# Side-chain swaps in a minibinder against a Mesorhizobium DUF3606 protein

The target was a DUF3606 domain-containing protein from Mesorhizobium.

Target sequence: MTEPGEGSSHGRIDDKQLVILLKQKTGISDAQAKRLIKAVGRDRPSLLREARIIRARAQASAPGRV

Starting binder sequence: SPEFDRYFRRIDRAISLAERADDPDVRRAGREFRRVLRRLRAASSPSELIRILARAIDEVEELSDSASDGPQYYYLRLRARFSDLREAAQAAQ

A model of the two together, with the target as the first chain:
Amino acid sequence: MTEPGEGSSHGRIDDKQLVILLKQKTGISDAQAKRLIKAVGRDRPSLLREARIIRARAQASAPGRV
Amino acid sequence: SPEFDRYFRRIDRAISLAERADDPDVRRAGREFRRVLRRLRAASSPSELIRILARAIDEVEELSDSASDGPQYYYLRLRARFSDLREAAQAAQ
């Protein structure tokens, strides 16, 4: 009965890919991406939207913004 | 409308998880957001939905920003579910 553990391994690989995607597309940090995936789940459209919100809020409140 | 039922159910689930959390502040927030869901279900227009969701999203963002890691997962989930519905409501206008 090794298949349940293998699903976890494939989930971890997919999570790494999702972290890379979120960082590349939106500029959020590694920690922020990991938190979103754990909280929101693996729905890419929802994850990308939430990551963009995090980034936009950080830019709006950052010193020196234009 | 039947189009929004899935979004209401996902918000309900996220609220239920908060209501059963170990942290008493998270449980209280879950009860407050339960009241928000009742208002969302009772809303008479997409504009009213969007106004309620804007306030709910602001509130959950404040909670998330000041939360430790454990509680923060509940607030991020709630924000995502409220944002899902807000996006759908905006598209339906």
């Amino acid at each position: 009965m090794t298949e349940p553990g293998e699903g976890s391994s494939h989930g971890r690989i997919d999570d790494k890919q999702l972290v890379i995607l979120l960082k590349q597309k939106t500029g959020i940090s590694d920690a922020q991406a990991k938190r979103l995936i754990k909280a929101v789940g693996r729905d890419r459209p929802s994850l990308l939207r939430e990551a963009r919100i995090i980034r936009a809020r950080a830019q709006a409140s950052a010193p020196g913004r234009v | 409308s039947p189009e929004f039922d899935r979004y209401f159910r996902r918000i309900d689930r996220a609220i239920s998880l908060a209501e059963r959390a170990d942290d008493p502040d998270v449980r209280r927030a879950g009860r407050e957001f339960r009241r928000v869901l009742r208002r969302l279900r009772a809303a008479s227009s997409p504009s009213e939905l969007i106004r309620i969701l804007a306030r709910a999203i602001d509130e959950v963002e404040e909670l998330s920003d000041s939360a430790s890691d454990g509680p923060q997962y509940y607030y991020l989930r709630l924000r995502a579910r409220f944002s899902d519905l807000r996006e759908a409501a905006q598209a339906a206008q």

All structures and changes in binding were predicted by computer, not measured in the laboratory.

Trial 1. The swap was S to Y at position 83, in binder helix 4, where serine lay against target R49 and hydrogen-bonded to E50. Predicted affinity decreased, and the starting design remained the baseline. Tyrosine touched target R49 and I53 but made no bond to E50, and binder E61 lost its salt bridge to target R57. The added bulk probably did not repay the lost polar contacts.

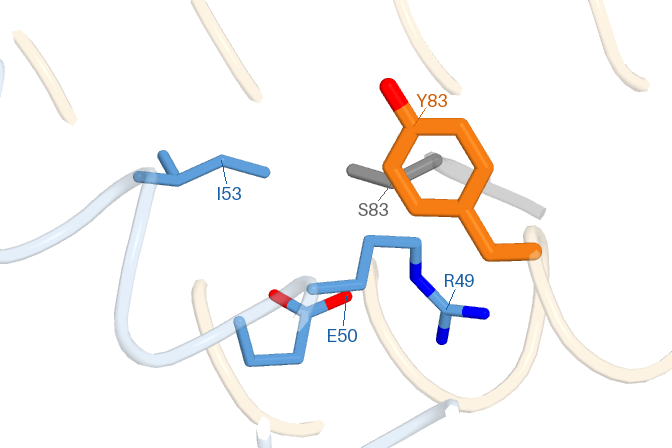
S to Y at position 83, with the old side chain in gray, the new one in orange, and target R49, E50 and I53 in blue. Only one of the repeated predictions is pictured each time, with dashes for its possible hydrogen bonds; the discussion ignores those that don't recur across predictions.

Trial 2. Y to I at position 73 replaced a helix 4 ring that rested on target R35, K38 and A39. The swap was predicted to boost binding greatly, and this variant became the baseline. Isoleucine touched the same residues, while binder R79 gained contact with target I53. A compact, branched side chain may have fitted this patch better, letting the helix settle against the target.

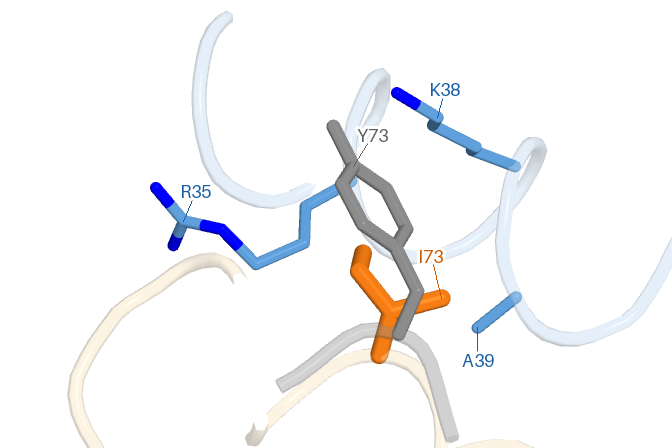
Y to I at position 73, beside target R35, K38 and A39.

Trial 3. I to V at position 73 shortened the side chain lying against target R35, K38 and A39. The change was predicted to be harmless but offered no gain, so isoleucine stayed. Valine kept the same neighbors, suggesting that the extra carbon of isoleucine was dispensable.

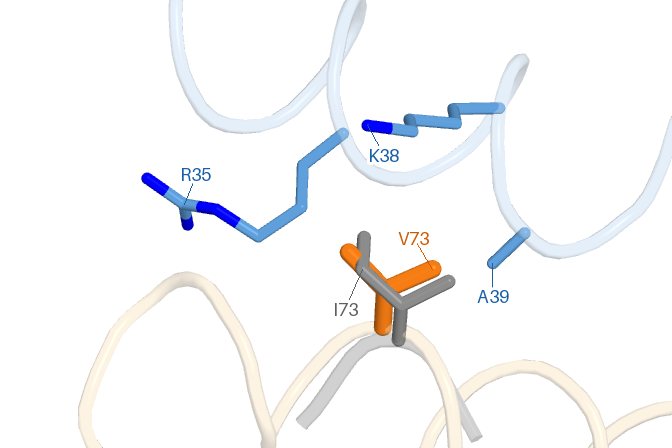
I to V at position 73, beside target R35, K38 and A39.

Trial 4. In binder helix 3, E to L at position 61 replaced a glutamate that touched target R57 and formed a salt bridge with it. Predicted affinity was essentially unchanged, and the baseline stood. Leucine still leaned on R57, and binder R79 was no longer near that positive charge. Reduced repulsion may have offset the lost bridge, or the bridge may have contributed little.

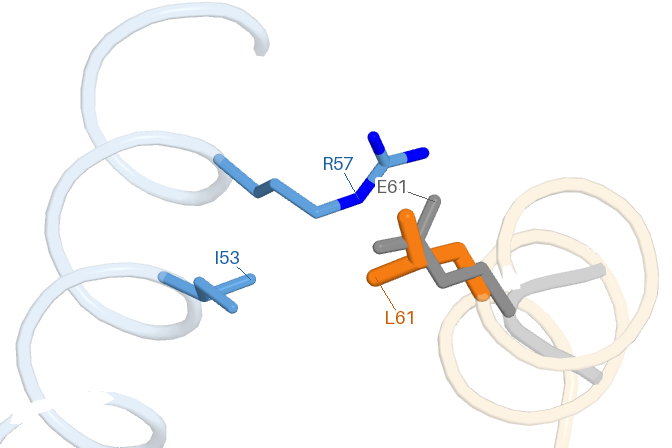
E to L at position 61, with target I53 and R57.

Trial 5. R to V at position 79 removed a helix 4 arginine that paired with target E50, touched I53 and sat near the like charge of R57. By the model, the variant was less likely to bind, and it was dropped. Valine only grazed E50. Losing the salt bridge and the reach to I53 apparently outweighed any relief from repulsion.

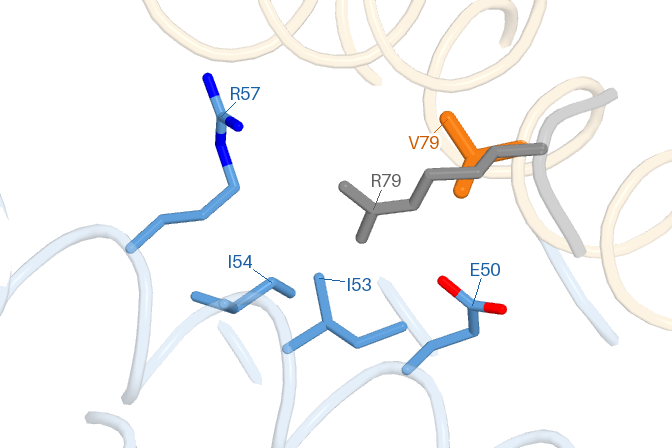
R to V at position 79, with target E50, I53, I54 and R57.

Trial 6. I to F at position 73 put a ring where isoleucine met target R35, K38 and A39. This was predicted to diminish binding, and isoleucine was retained. Phenylalanine contacted K38 and A39 but not R35, although binder D69 gained a backbone hydrogen bond with that arginine. Taken with the earlier tyrosine, this suggested that aromatic rings fitted the site poorly.

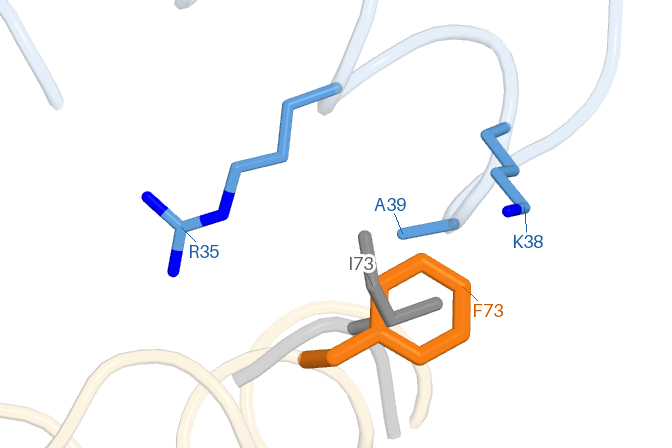
I to F at position 73, beside target R35, K38 and A39.

Trial 7. The swap was D to W at position 84, in helix 4. Aspartate had hydrogen-bonded to target S46 and formed a salt bridge with R49, while lying near the like charge of D43. Predicted affinity fell sharply, and the swap was discarded. Tryptophan merely rested on S46. Binder R77 lost its bond to the target A39 backbone, and binder A80 lost its contact with V40 and its backbone bond to R49. The large ring probably displaced this stretch of helix as well as removing its polar anchor.

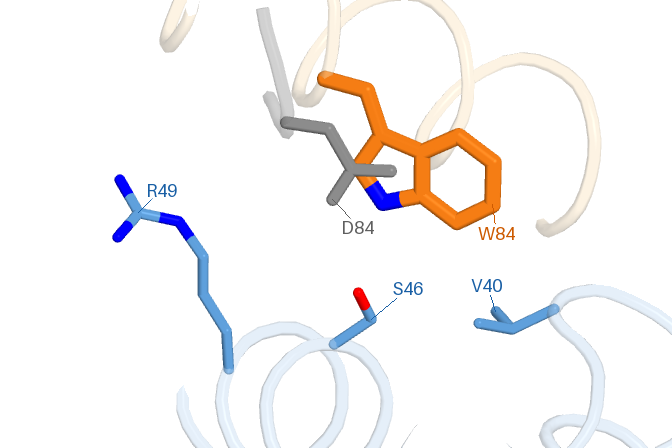
D to W at position 84, with target V40, S46 and R49.

Trial 8. I to Q at position 73 introduced an amide where isoleucine contacted target R35, K38 and A39. It was predicted to be highly damaging and was not kept. Glutamine touched only R35. Its polar tip was probably a poor match for the nonpolar surface formed by A39 and the carbon stem of K38.

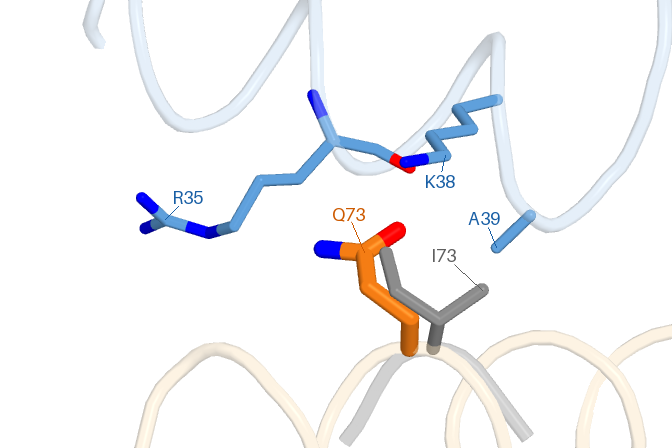
I to Q at position 73, beside target R35, K38 and A39.

Trial 9. R to M at position 79 placed a long, neutral chain where arginine bridged to target E50 and touched I53, close to R57. The variant was far less likely to bind, by the model, so arginine stayed. Methionine scarcely reached E50, although binder L76 gained contact with target I54. Together with valine, this implied that the site needed arginine's charged tip and that length alone was insufficient.

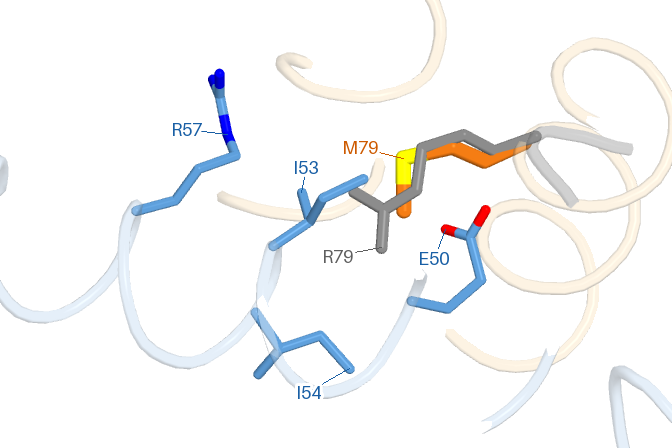
R to M at position 79, with target E50, I53, I54 and R57.

Trial 10. Two swaps came together: Y to H at position 7 and I to V at position 73. Binder Y7, in helix 1, had no lasting contact with the target, whereas I73 met target R35, K38 and A39. The pair was predicted to be tolerated without benefit, leaving the baseline unchanged. Histidine also stayed out of the interface, and valine touched R35 and A39 but no longer K38. Since valine alone had been neutral, the swap at position 7 probably mattered little.

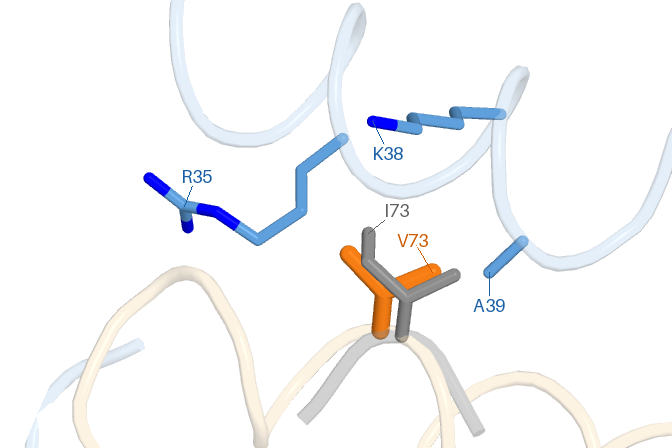
I to V at position 73, shown with target R35, K38 and A39.

Trial 11. R to L at position 81 accompanied D to E at position 84, both in helix 4. The arginine had hydrogen-bonded to the backbone of target V40, and the aspartate had engaged target S46 and R49, near D43. Together the swaps were predicted to be very harmful, and neither was kept. Leucine made no stable contact, and glutamate only brushed S46 and R49. Binder A80 and S83 also lost contacts with R49. Keeping the negative charge at position 84 did not preserve this polar network, though the blame could not be divided between the swaps.

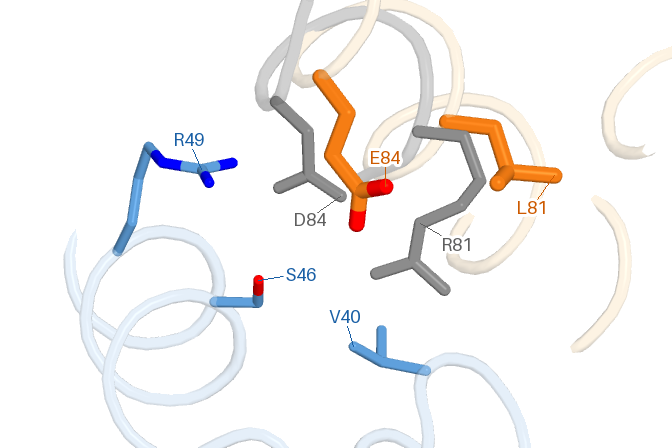
R to L at position 81 and D to E at position 84, with target V40, S46 and R49.

Trial 12. D to H at position 69 replaced a helix 4 aspartate that lay against target R35 in a salt bridge. Predicted affinity hardly moved, and aspartate remained. Histidine still touched R35 and hydrogen-bonded to it, so a polar partner seemed able to stand in for a charged one.

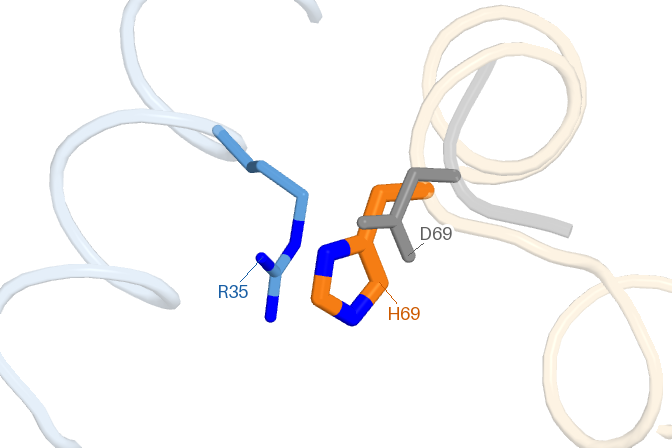
D to H at position 69, beside target R35.

Trial 13. S to V at position 64, in helix 3, was combined with S to N at position 83. Binder S64 had no persistent target contact, and in this baseline S83 touched target R49 without bonding to E50. The combination was predicted to be advantageous, and both swaps entered the baseline. Asparagine kept the R49 contact and hydrogen-bonded to E50, which tyrosine had not done, while valine stayed off the interface. That bond was a plausible cause, but neither swap was tested alone.

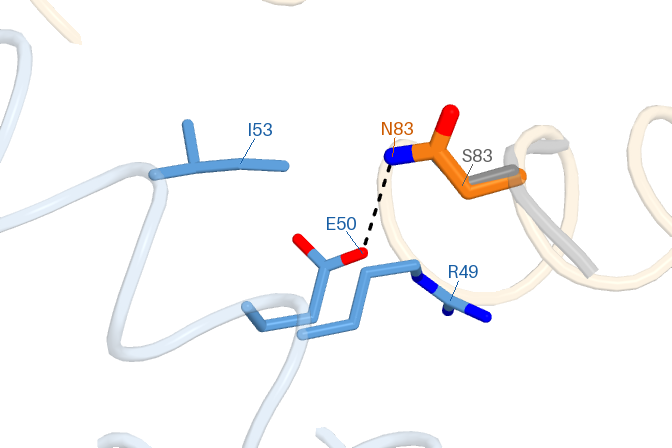
S to N at position 83, with target R49, E50 and I53.

Trial 14. R to P at position 79 came with A to G at position 80, in helix 4. The arginine had paired with target E50 and touched I53; the alanine had nestled against target V40 and E50, with a backbone hydrogen bond to R49. Predicted affinity decreased steeply, and both swaps were rejected. The variant could not be placed reliably on the target, so its contacts were unknown. Proline and glycine both tend to destabilize helices, which may have compounded the loss of the arginine.

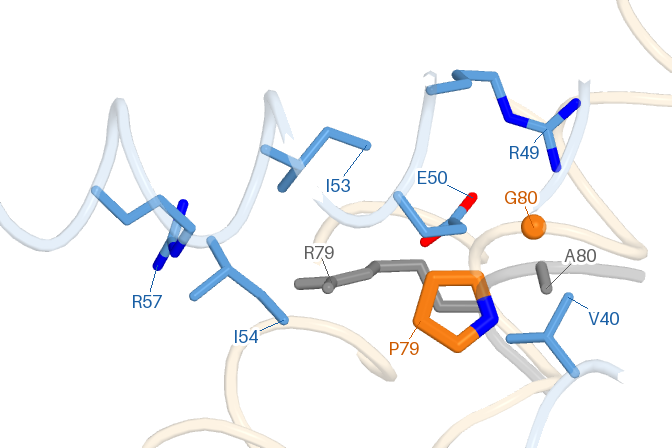
R to P at position 79 and A to G at position 80, laid onto the earlier design's pose, with target V40, R49, E50, I53, I54 and R57.

Trial 15. E to S at position 61 shortened the helix 3 residue that rested on target R57 and paired with its charge. The swap was predicted to be helpful and was carried into the baseline. Serine still touched R57, binder E62 took up a salt bridge with it, and binder L76 reached target I54. Because leucine had removed the same charge without benefit, serine's small size may have made room for this rearrangement.

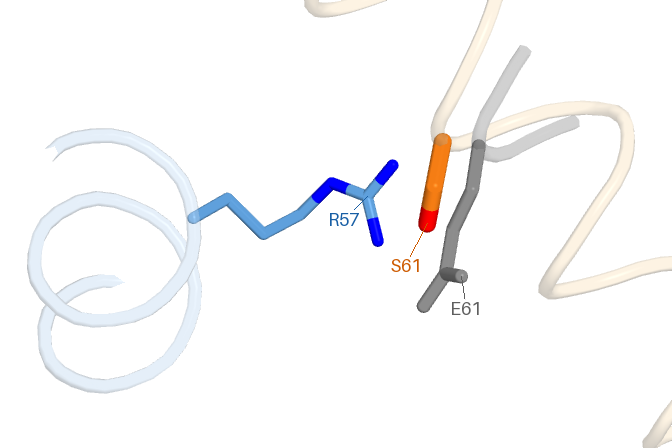
E to S at position 61, beside target R57.

Trial 16. R to S at position 77 replaced a helix 4 arginine that touched target A39 and hydrogen-bonded to its backbone. By the model, the variant was about as likely to bind as the baseline, which was retained. Serine preserved both interactions, suggesting that a long, charged chain was unnecessary here. Binder L76 lost contact with target I54, and binder R81 came near the like charge of target R49, at no evident net cost.

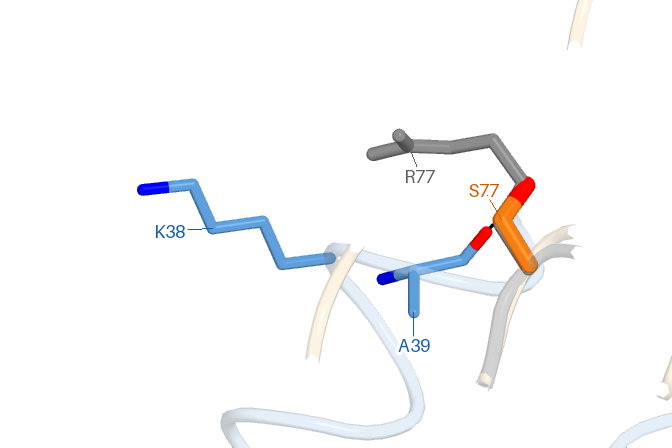
R to S at position 77, with target K38 and A39.

The best design came from trial 15 and was predicted to be far more likely to bind than the start, with a confidently modelled interface. It carried E to S at position 61, S to V at position 64, Y to I at position 73 and S to N at position 83.

Final binder sequence: SPEFDRYFRRIDRAISLAERADDPDVRRAGREFRRVLRRLRAASSPSELIRILARAIDEVSELVDSASDGPQIYYLRLRARFNDLREAAQAAQ

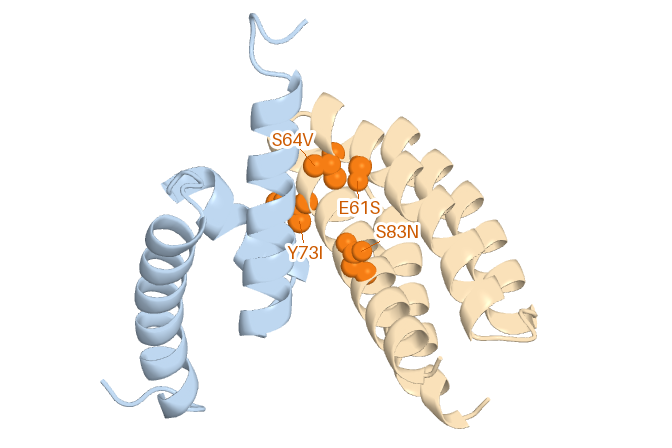
The whole final complex, with the target in pale blue, the binder in pale orange and the side chains that differ from the start as orange spheres.

The predictions favored a binder whose helix 4 joined a compact nonpolar patch to a precise polar network. Position 73 was best served by isoleucine or valine against target R35, K38 and A39, with binder L76 and A80 continuing the nonpolar face. The favored polar pairs were binder R79 and N83 with target E50, binder D84 with target S46 and R49, and binder R81 with the target V40 backbone, although the roles of N83 and R81 were never isolated. In helix 3, the predictions preferred a small residue at position 61, with binder E62 and D65 pairing with target R57. Positions 69 and 77 accepted replacements that kept a hydrogen bond. The predictions disfavored rings or glutamine at 73, nonpolar replacements at 79, bulky aromatics at 83 or 84, and the helix-breaking pair of proline and glycine at 79 and 80.